# Tuning a nanobody against a citrus SUMO-like domain

The target is a Rad60/SUMO-like domain-containing protein from Citrus, possibly just one domain of it. The site is mostly loops, mixing aromatic, polar and positively charged side chains.

Target sequence: MEKSPDNIPDQHFINLVVKGQDNDPLYFEFRRDWEIKKLLITYCEKKDAQYGTFPFLINGNRFPHIRTPDQLGLKDGDEIVATFYAGGA

Starting nanobody: EVQLVESGGGLVQPGGSLRLSCAASGYTISSLSNGWYRQAPGKGREFVAAINSGGGTNYADSVKGRFTISRDNSKNTVYLQMNSLRAEDTAVYYCAAWDPEYFGPDYWGQGTQVTVSS

This is the structural model for those sequences.
């Protein structure tokens, strides 16, 4: 029973940012082993929007929502984009 | 095989209306999310409106109150009603379908031109 680091945000949690068309990003501290869908549903709820009406992108690509941050290869501070932006393109 | 075919684009004067249609084949429209995107010359493709499998909708701020997405499951068709059109709405409009959880590829139509000009 080897490691029990006091400061395990790097082992259990990852910081992610979700940006949408409203230029009001939301920041999440999320479990590396939870399905990313849970984070995306929370984002939609906070934006008063229906889950499934935003395409979400990582580095310009769609991704399966059943994957975890670890399975998606996400790093601390990585960005998820909620759809394309009208003004920023 | 999945196909999306847009229609209803054209030339319209400012303040006018158009209804775009997106006829789907190869899947039932209620099983996926559907949406409309647009691309003006020299710009990136931007989100306009979406409807999820449960009927929930979302709209870009620039079109709220003017555009309405809907679907007719009996015709397997998604619509975009565009009212109070403005010059900045000029674009190629694309119909899209995607799994909200992205278990498969995105599907896109070939686009239909909407031009708002006197």
């Amino acid at each position: 029973m080897e490691k029990s680091p006091d400061n395990i945000p790097d082992q259990h949690f990852i910081n992610l940012v979700v940006k949408g068309q409203d230029n009001d990003p939301l920041y999440f501290e999320f479990r590396r082993d939870w399905e990313i869908k849970k984070l995306l549903i929370t984002y939609c709820e906070k934006k008063d929007a229906q889950y499934g009406t935003f395409p979400f992108l990582i580095n310009g690509n769609r991704f399966p929502h059943i994957r975890t941050p670890d399975q998606l290869g996400l790093k601390d501070g990585d960005e998820i984009v909620a759809t394309f932006y009208a003004g920023g393109a | 095989e999945v196909q999306l075919v847009e229609s209803g684009g054209g030339l319209v004067q400012p303040g006018g209306s158009l209804r775009l249609s997106c006829a789907a084949s190869g899947y039932t429209i209620s099983s996926l999310s559907n949406g409309w995107y647009r691309q003006a010359p020299g710009k990136g493709r931007e989100f306009v409106a979406a409807i999820n499998s449960g009927g929930g909708t979302n709209y870009a701020d620039s079109v709220k109150g003017r555009f309405t997405i809907s679907r007719d499951n009996s015709k397997n068709t998604v619509y975009l009603q565009m009212n109070s059109l403005r010059a900045e709405d000029t674009a190629v409009y694309y119909c899209a379908a995607w799994d909200p959880e992205y278990f498969g590829p995105d599907y896109w139509g070939q686009g239909t031109q909407v031009t708002v000009s006197s």

Numbering runs sequentially along each chain. All structures and binding effects here come from computation, with nothing measured in a lab. Each step mutates the parent, meaning the best design so far.

## 1. Positions 98 and 103

In the nanobody's CDR3 loop, tryptophan 98 to arginine and phenylalanine 103 to isoleucine give a large predicted loss. The parent's Trp98 lies against target Thr53, Pro55 and Arg62, and its Phe103 against Ile66. The variant cannot be placed reliably. Arginine might repel Arg62, but neither mutation is isolated.

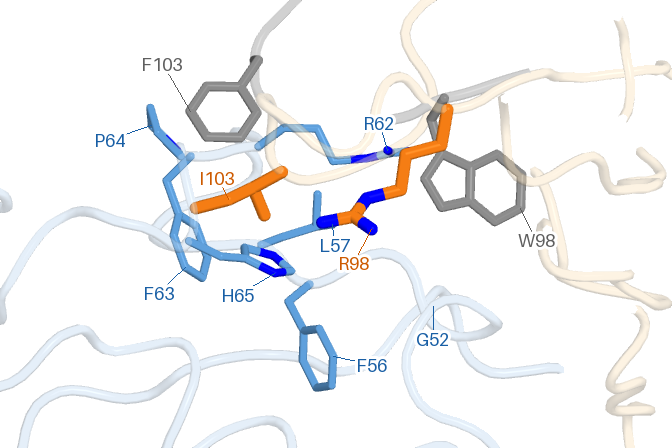
Arg98 and Ile103 overlaid on the parent's pose near target Arg62 and Pro64, with old side chains gray, new ones orange and target residues blue. These views use one predicted model apiece and draw its polar contacts as dashes; the discussion ignores those that don't recur across predictions.

## 2. Positions 101 and 102

Glutamate 101 to aspartate with tyrosine 102 to glycine, both in CDR3, leaves predicted binding about level. Asp101 keeps the salt bridge to target Lys37 and adds a hydrogen bond to Tyr51. The pose shifts, and Gly102 trades contact with target Arg62 for a backbone bond to His65, which the nanobody's Pro100 loses. The parent stays.

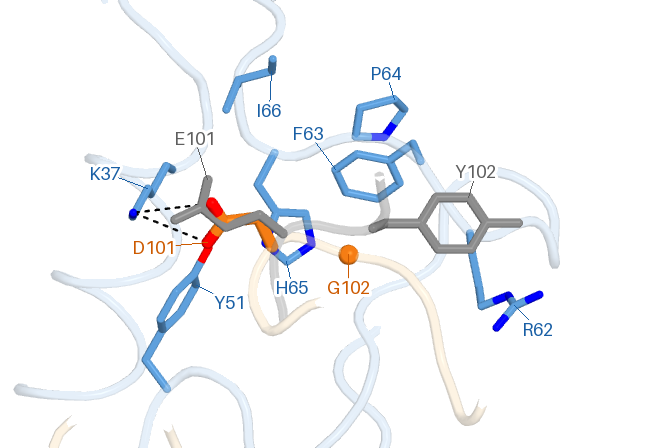
Asp101 and Gly102 beside target Lys37, Tyr51 and His65.

## 3. Positions 33 and 56

Serine 33 to threonine in CDR1, with glycine 56 to arginine in CDR2, is predicted to weaken binding. Ser33 hydrogen-bonds to the backbone of target Gly52, while Gly56 grazes Gln50 and Thr53. Either larger residue could crowd the fit, though the pose is too uncertain to tell.

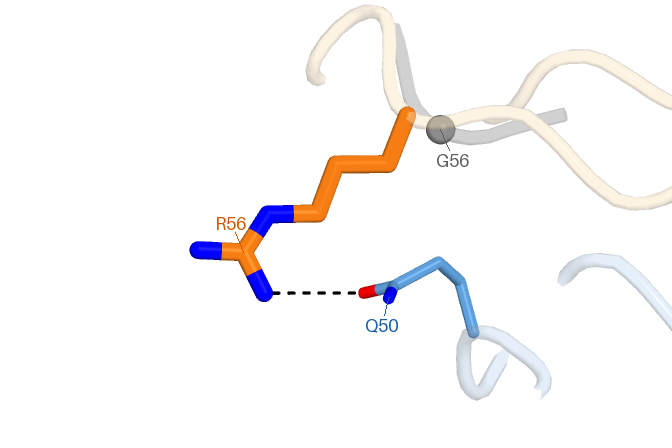
Glycine 56 to arginine, near target Gln50.

## 4. Positions 33 and 102

Serine 33 to alanine plus tyrosine 102 to histidine brings a predicted loss. Alanine lacks the hydroxyl that bonds to target Gly52, and histidine offers Arg62 a smaller ring. No dependable pose emerges, and either could be responsible.

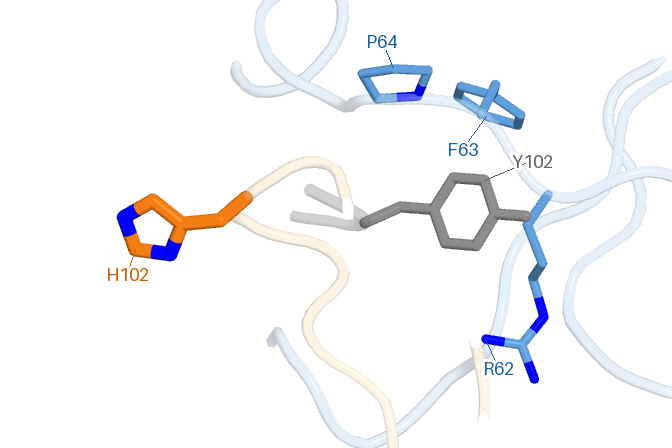
His102 overlaid on the parent's pose near target Arg62, Phe63 and Pro64.

## 5. Positions 51 and 103

Together, isoleucine 51 to arginine in CDR2 and phenylalanine 103 to tyrosine are predicted to weaken binding. Ile51 only brushes target Thr53, so arginine may instead disturb the nanobody's own loop. Tyrosine adds a polar group to the ring that meets target Ile66. The variant's placement is unresolved.

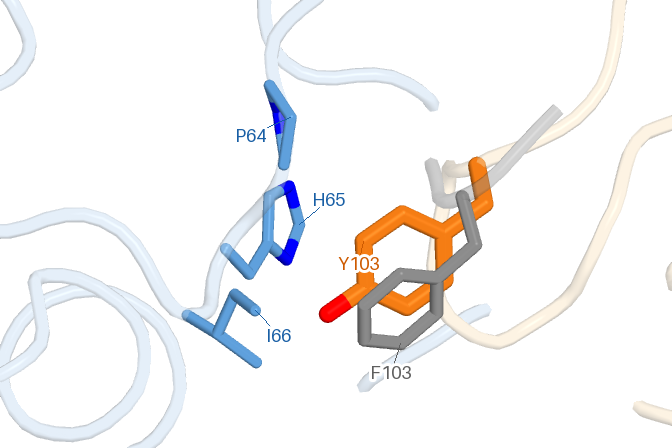
Phenylalanine 103 to tyrosine, beside target Pro64, His65 and Ile66.

## 6. Position 102

On its own, tyrosine 102 to glycine produces a large predicted loss. The ring against target Arg62 is gone, and no clear pose remains. Glycine was tolerated alongside Asp101 in step 2, so its effect appears to depend on its neighbors.

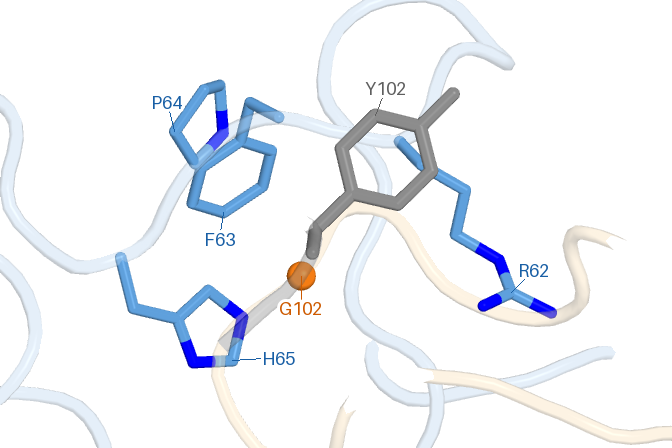
Gly102 overlaid on the parent's pose near target Arg62 and His65.

## 7. Position 56

Glycine 56 to serine is predicted to weaken binding. Despite only glancing contact with target Gln50 and Thr53 in the parent, this small addition leaves the pose uncertain. The CDR2 turn may need a backbone shape that glycine adopts most easily.

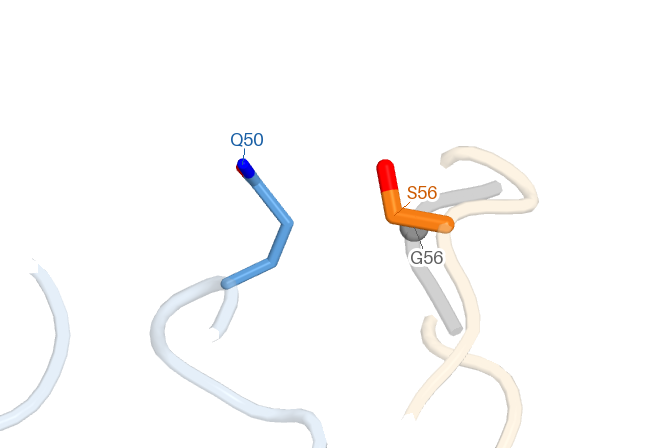
Glycine 56 to serine, near target Gln50.

## 8. Position 105

Proline 105 to glutamine, in CDR3, yields a predicted gain and becomes the parent. Neither residue touches the target consistently, so direct contacts don't explain it. Removing proline's rigid ring may let the loop settle differently.

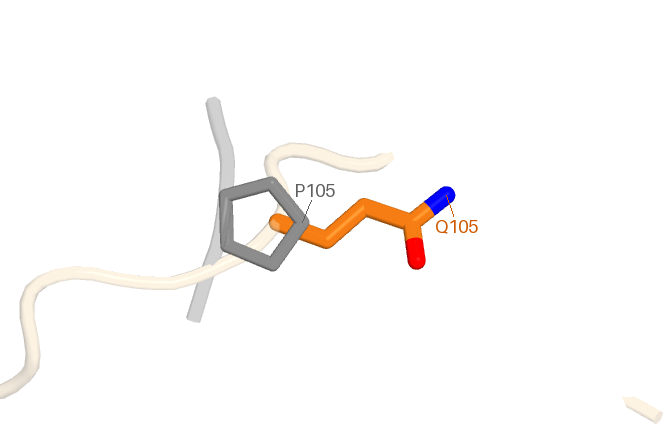
Proline 105 to glutamine, with no target residue close enough to draw.

## 9. Positions 52 and 100

Asparagine 52 to histidine in CDR2 and proline 100 to asparagine in CDR3 are predicted to weaken binding sharply. Asn52 hydrogen-bonds to the backbone of target Tyr51, while Pro100 touches Gly52 and bonds through its backbone to His65. The variant has no trustworthy pose, perhaps because histidine is bulkier or the loop loosens without proline.

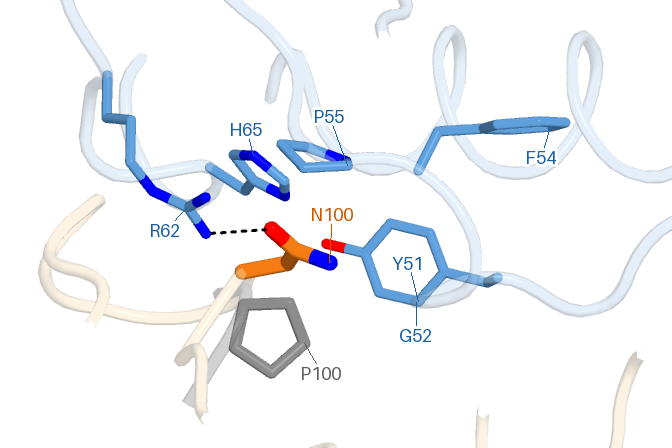
Proline 100 to asparagine, near target Tyr51, Gly52 and His65.

## 10. Positions 98 and 103

Pairing tryptophan 98 to glutamine with phenylalanine 103 to tyrosine gives a large predicted loss. In this parent, Trp98 bonds to the backbone of target Gly52 and leans on Thr53, while Phe103 meets Pro64. The pose becomes doubtful. As in step 1, losing tryptophan's broad ring is a plausible but unisolated cause.

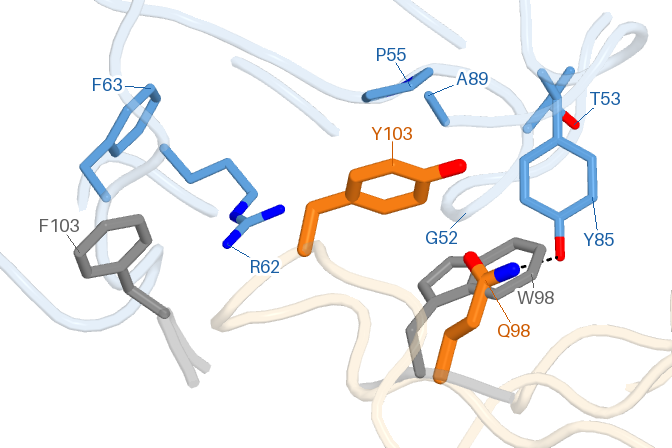
Gln98 and Tyr103 near target Gly52, Thr53, Pro55 and Arg62.

## 11. Position 102

Tyrosine 102 to histidine, now alone, is predicted to weaken binding greatly, and the variant cannot be placed with confidence. Tyr102 only skims target Arg62 and Pro64 here, so lost contacts hardly account for the drop.

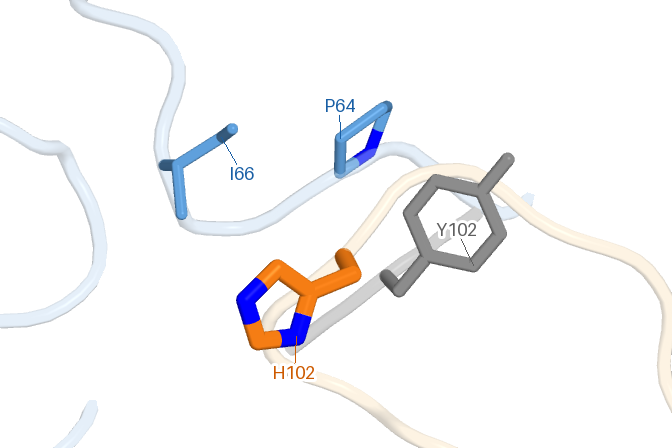
Tyrosine 102 to histidine, near target Pro64 and Ile66.

## 12. Positions 56 and 58

A large predicted loss follows glycine 56 to aspartate and asparagine 58 to isoleucine, both in CDR2. The parent's Asn58 rests against target Thr53 and Phe84, and the variant lacks a settled pose. Isoleucine removes a polar side chain, though step 7 suggests that replacing Gly56 is itself costly.

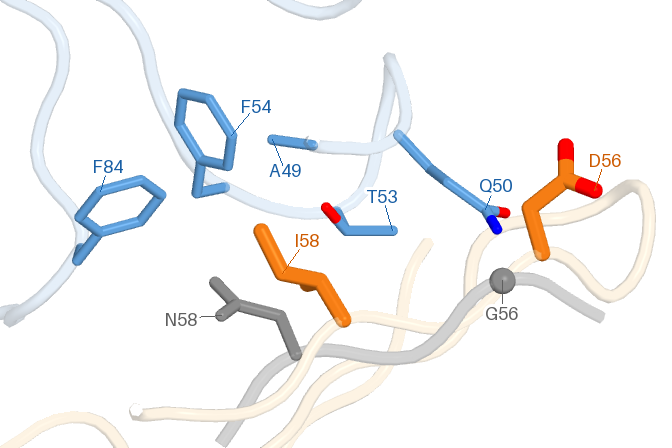
Asp56 and Ile58 near target Gln50, Thr53 and Phe84.

## 13. Position 103

Phenylalanine 103 to serine is predicted to weaken binding. Serine touches target Arg62 and Phe63 as well as Pro64, and the nanobody's Asn52 reaches Gly52, but Trp98 loses its hydrogen bond there. A small polar residue may be a poor substitute for a hydrophobic ring.

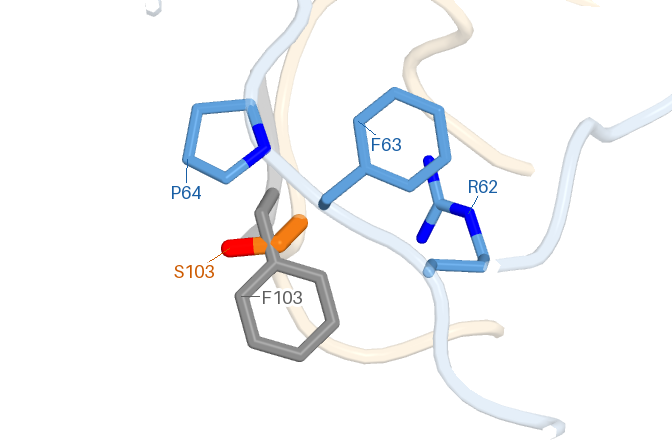
Phenylalanine 103 to serine, beside target Arg62, Phe63 and Pro64.

## 14. Positions 102 and 103

Tyrosine 102 to glycine with phenylalanine 103 to isoleucine delivers a large predicted gain, making a new parent. Both new residues touch the target only lightly, around Pro64, but the pose shifts. In the nanobody's framework, Tyr37 gains contact with target Phe84, and the Phe47 backbone bonds to Gln21.

Some contacts go, including Trp98's hydrogen bond and Asn58's contact with target Phe84. Shedding two rings may let the framework sit closer. Each mutation appeared earlier in a predicted loss, before Gln105 arrived, so the credit belongs to the combination.

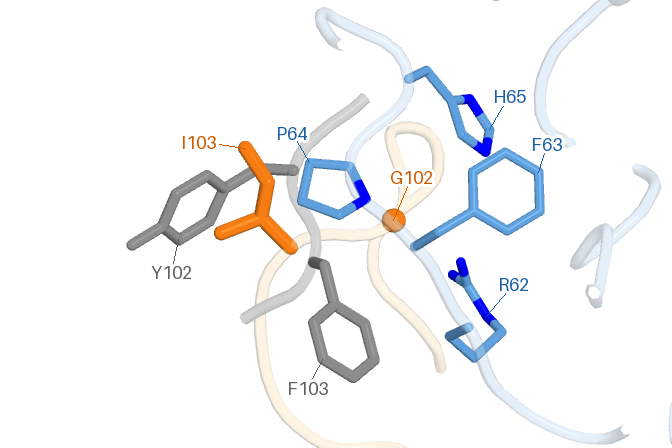
Gly102 and Ile103 beside target Arg62, Phe63, Pro64 and His65.

## 15. Positions 52 and 102

Asparagine 52 to serine plus glycine 102 to tyrosine is predicted to weaken binding severely, leaving no reliable pose. Serine may be too short to keep Asn52's bond to target Tyr51, or the restored ring may no longer fit near Arg62.

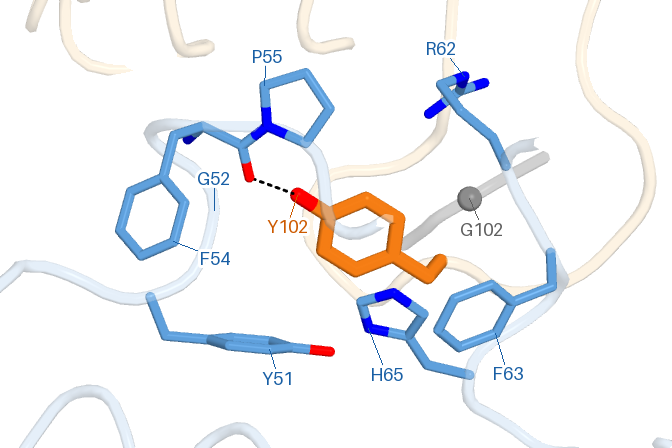
Glycine 102 to tyrosine, near target Arg62, Phe63 and His65.

## 16. Positions 58 and 101

Asparagine 58 to serine and glutamate 101 to aspartate are predicted to strengthen binding, and both carry forward. Where Asn58 simply touched target Ala49 and Thr53, Ser58 hydrogen-bonds to Thr53 and the Gln50 backbone. Asp101 keeps its links to target Lys37 and His65 and turns contact with Tyr51 into a hydrogen bond. The nanobody's Pro100 also bonds to Tyr51, and its Phe47 meets Phe54. Shorter polar side chains seem to fit well, though their separate shares are unknown.

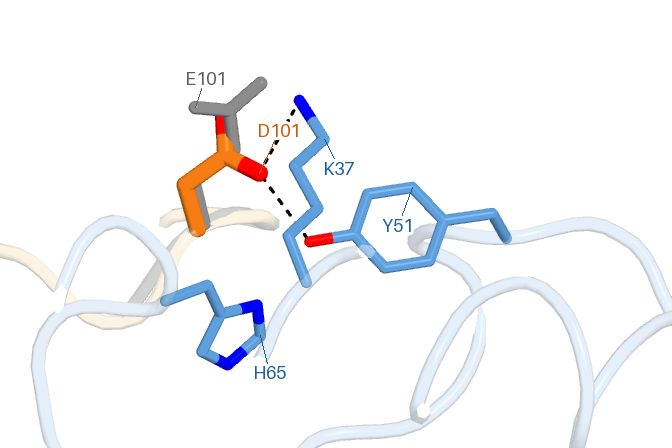
Glutamate 101 to aspartate, beside target Lys37, Tyr51 and His65.

## 17. Position 102

Glycine 102 to leucine results in a large predicted loss. Leucine presses against target Arg62 and Phe63, and the pose shifts. The nanobody's Trp98 regains its bond to Gly52 and Ile103 reaches Ile66, but Tyr37 and Phe47 lose their target contacts. Bulk here appears to lever the framework away.

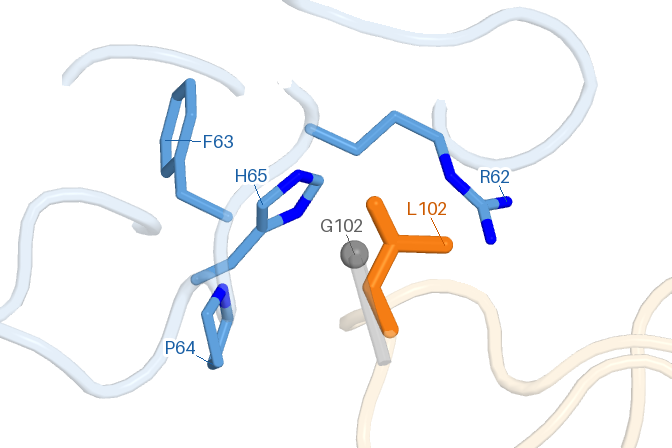
Glycine 102 to leucine, beside target Arg62, Phe63, Pro64 and His65.

## What this target wants

The best design comes from step 16. It carries Ser58, Asp101, Gly102, Ile103 and Gln105, for a large predicted gain over the start and a confidently modelled interface.

Final nanobody: EVQLVESGGGLVQPGGSLRLSCAASGYTISSLSNGWYRQAPGKGREFVAAINSGGGTSYADSVKGRFTISRDNSKNTVYLQMNSLRAEDTAVYYCAAWDPDGIGQDYWGQGTQVTVSS

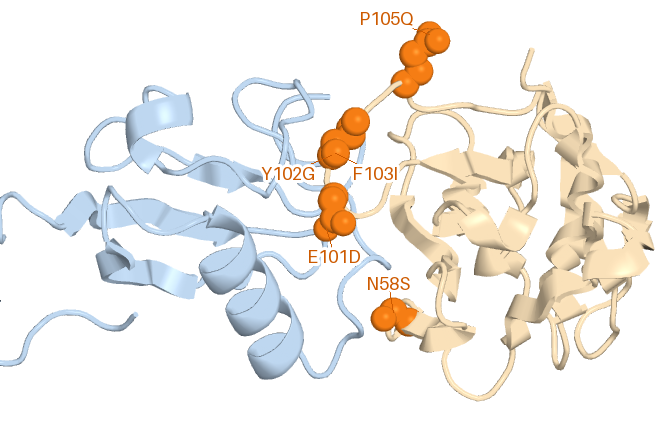
The final complex, with the target pale blue, the nanobody pale orange and mutated side chains as orange spheres.

The predictions favor compact polar residues along the target's Gln50 to Thr53 loop, supplied by the nanobody's Ser33, Asn52 and Ser58. They favor acids opposite its positive charges: Asp101 for target Lys37 and Asp106 for target Arg62. The backbone of nanobody residues 99 to 101 adds hydrogen bonds to target Tyr51, Arg62 and His65.

Aromatic side chains suit the target's Phe54, Pro55, Phe84 and Tyr85. The nanobody covers this patch with Trp98 and framework residues Tyr37, Phe47 and Trp108, while its Arg45 bonds to Tyr85.

The models argue against replacing the nanobody's Gly56, putting serine at 103, or adding bulk at 102 once Ile103 and Gln105 are present. Gly102 is favored only with suitable neighbors, so that stretch of CDR3 is best designed as a unit.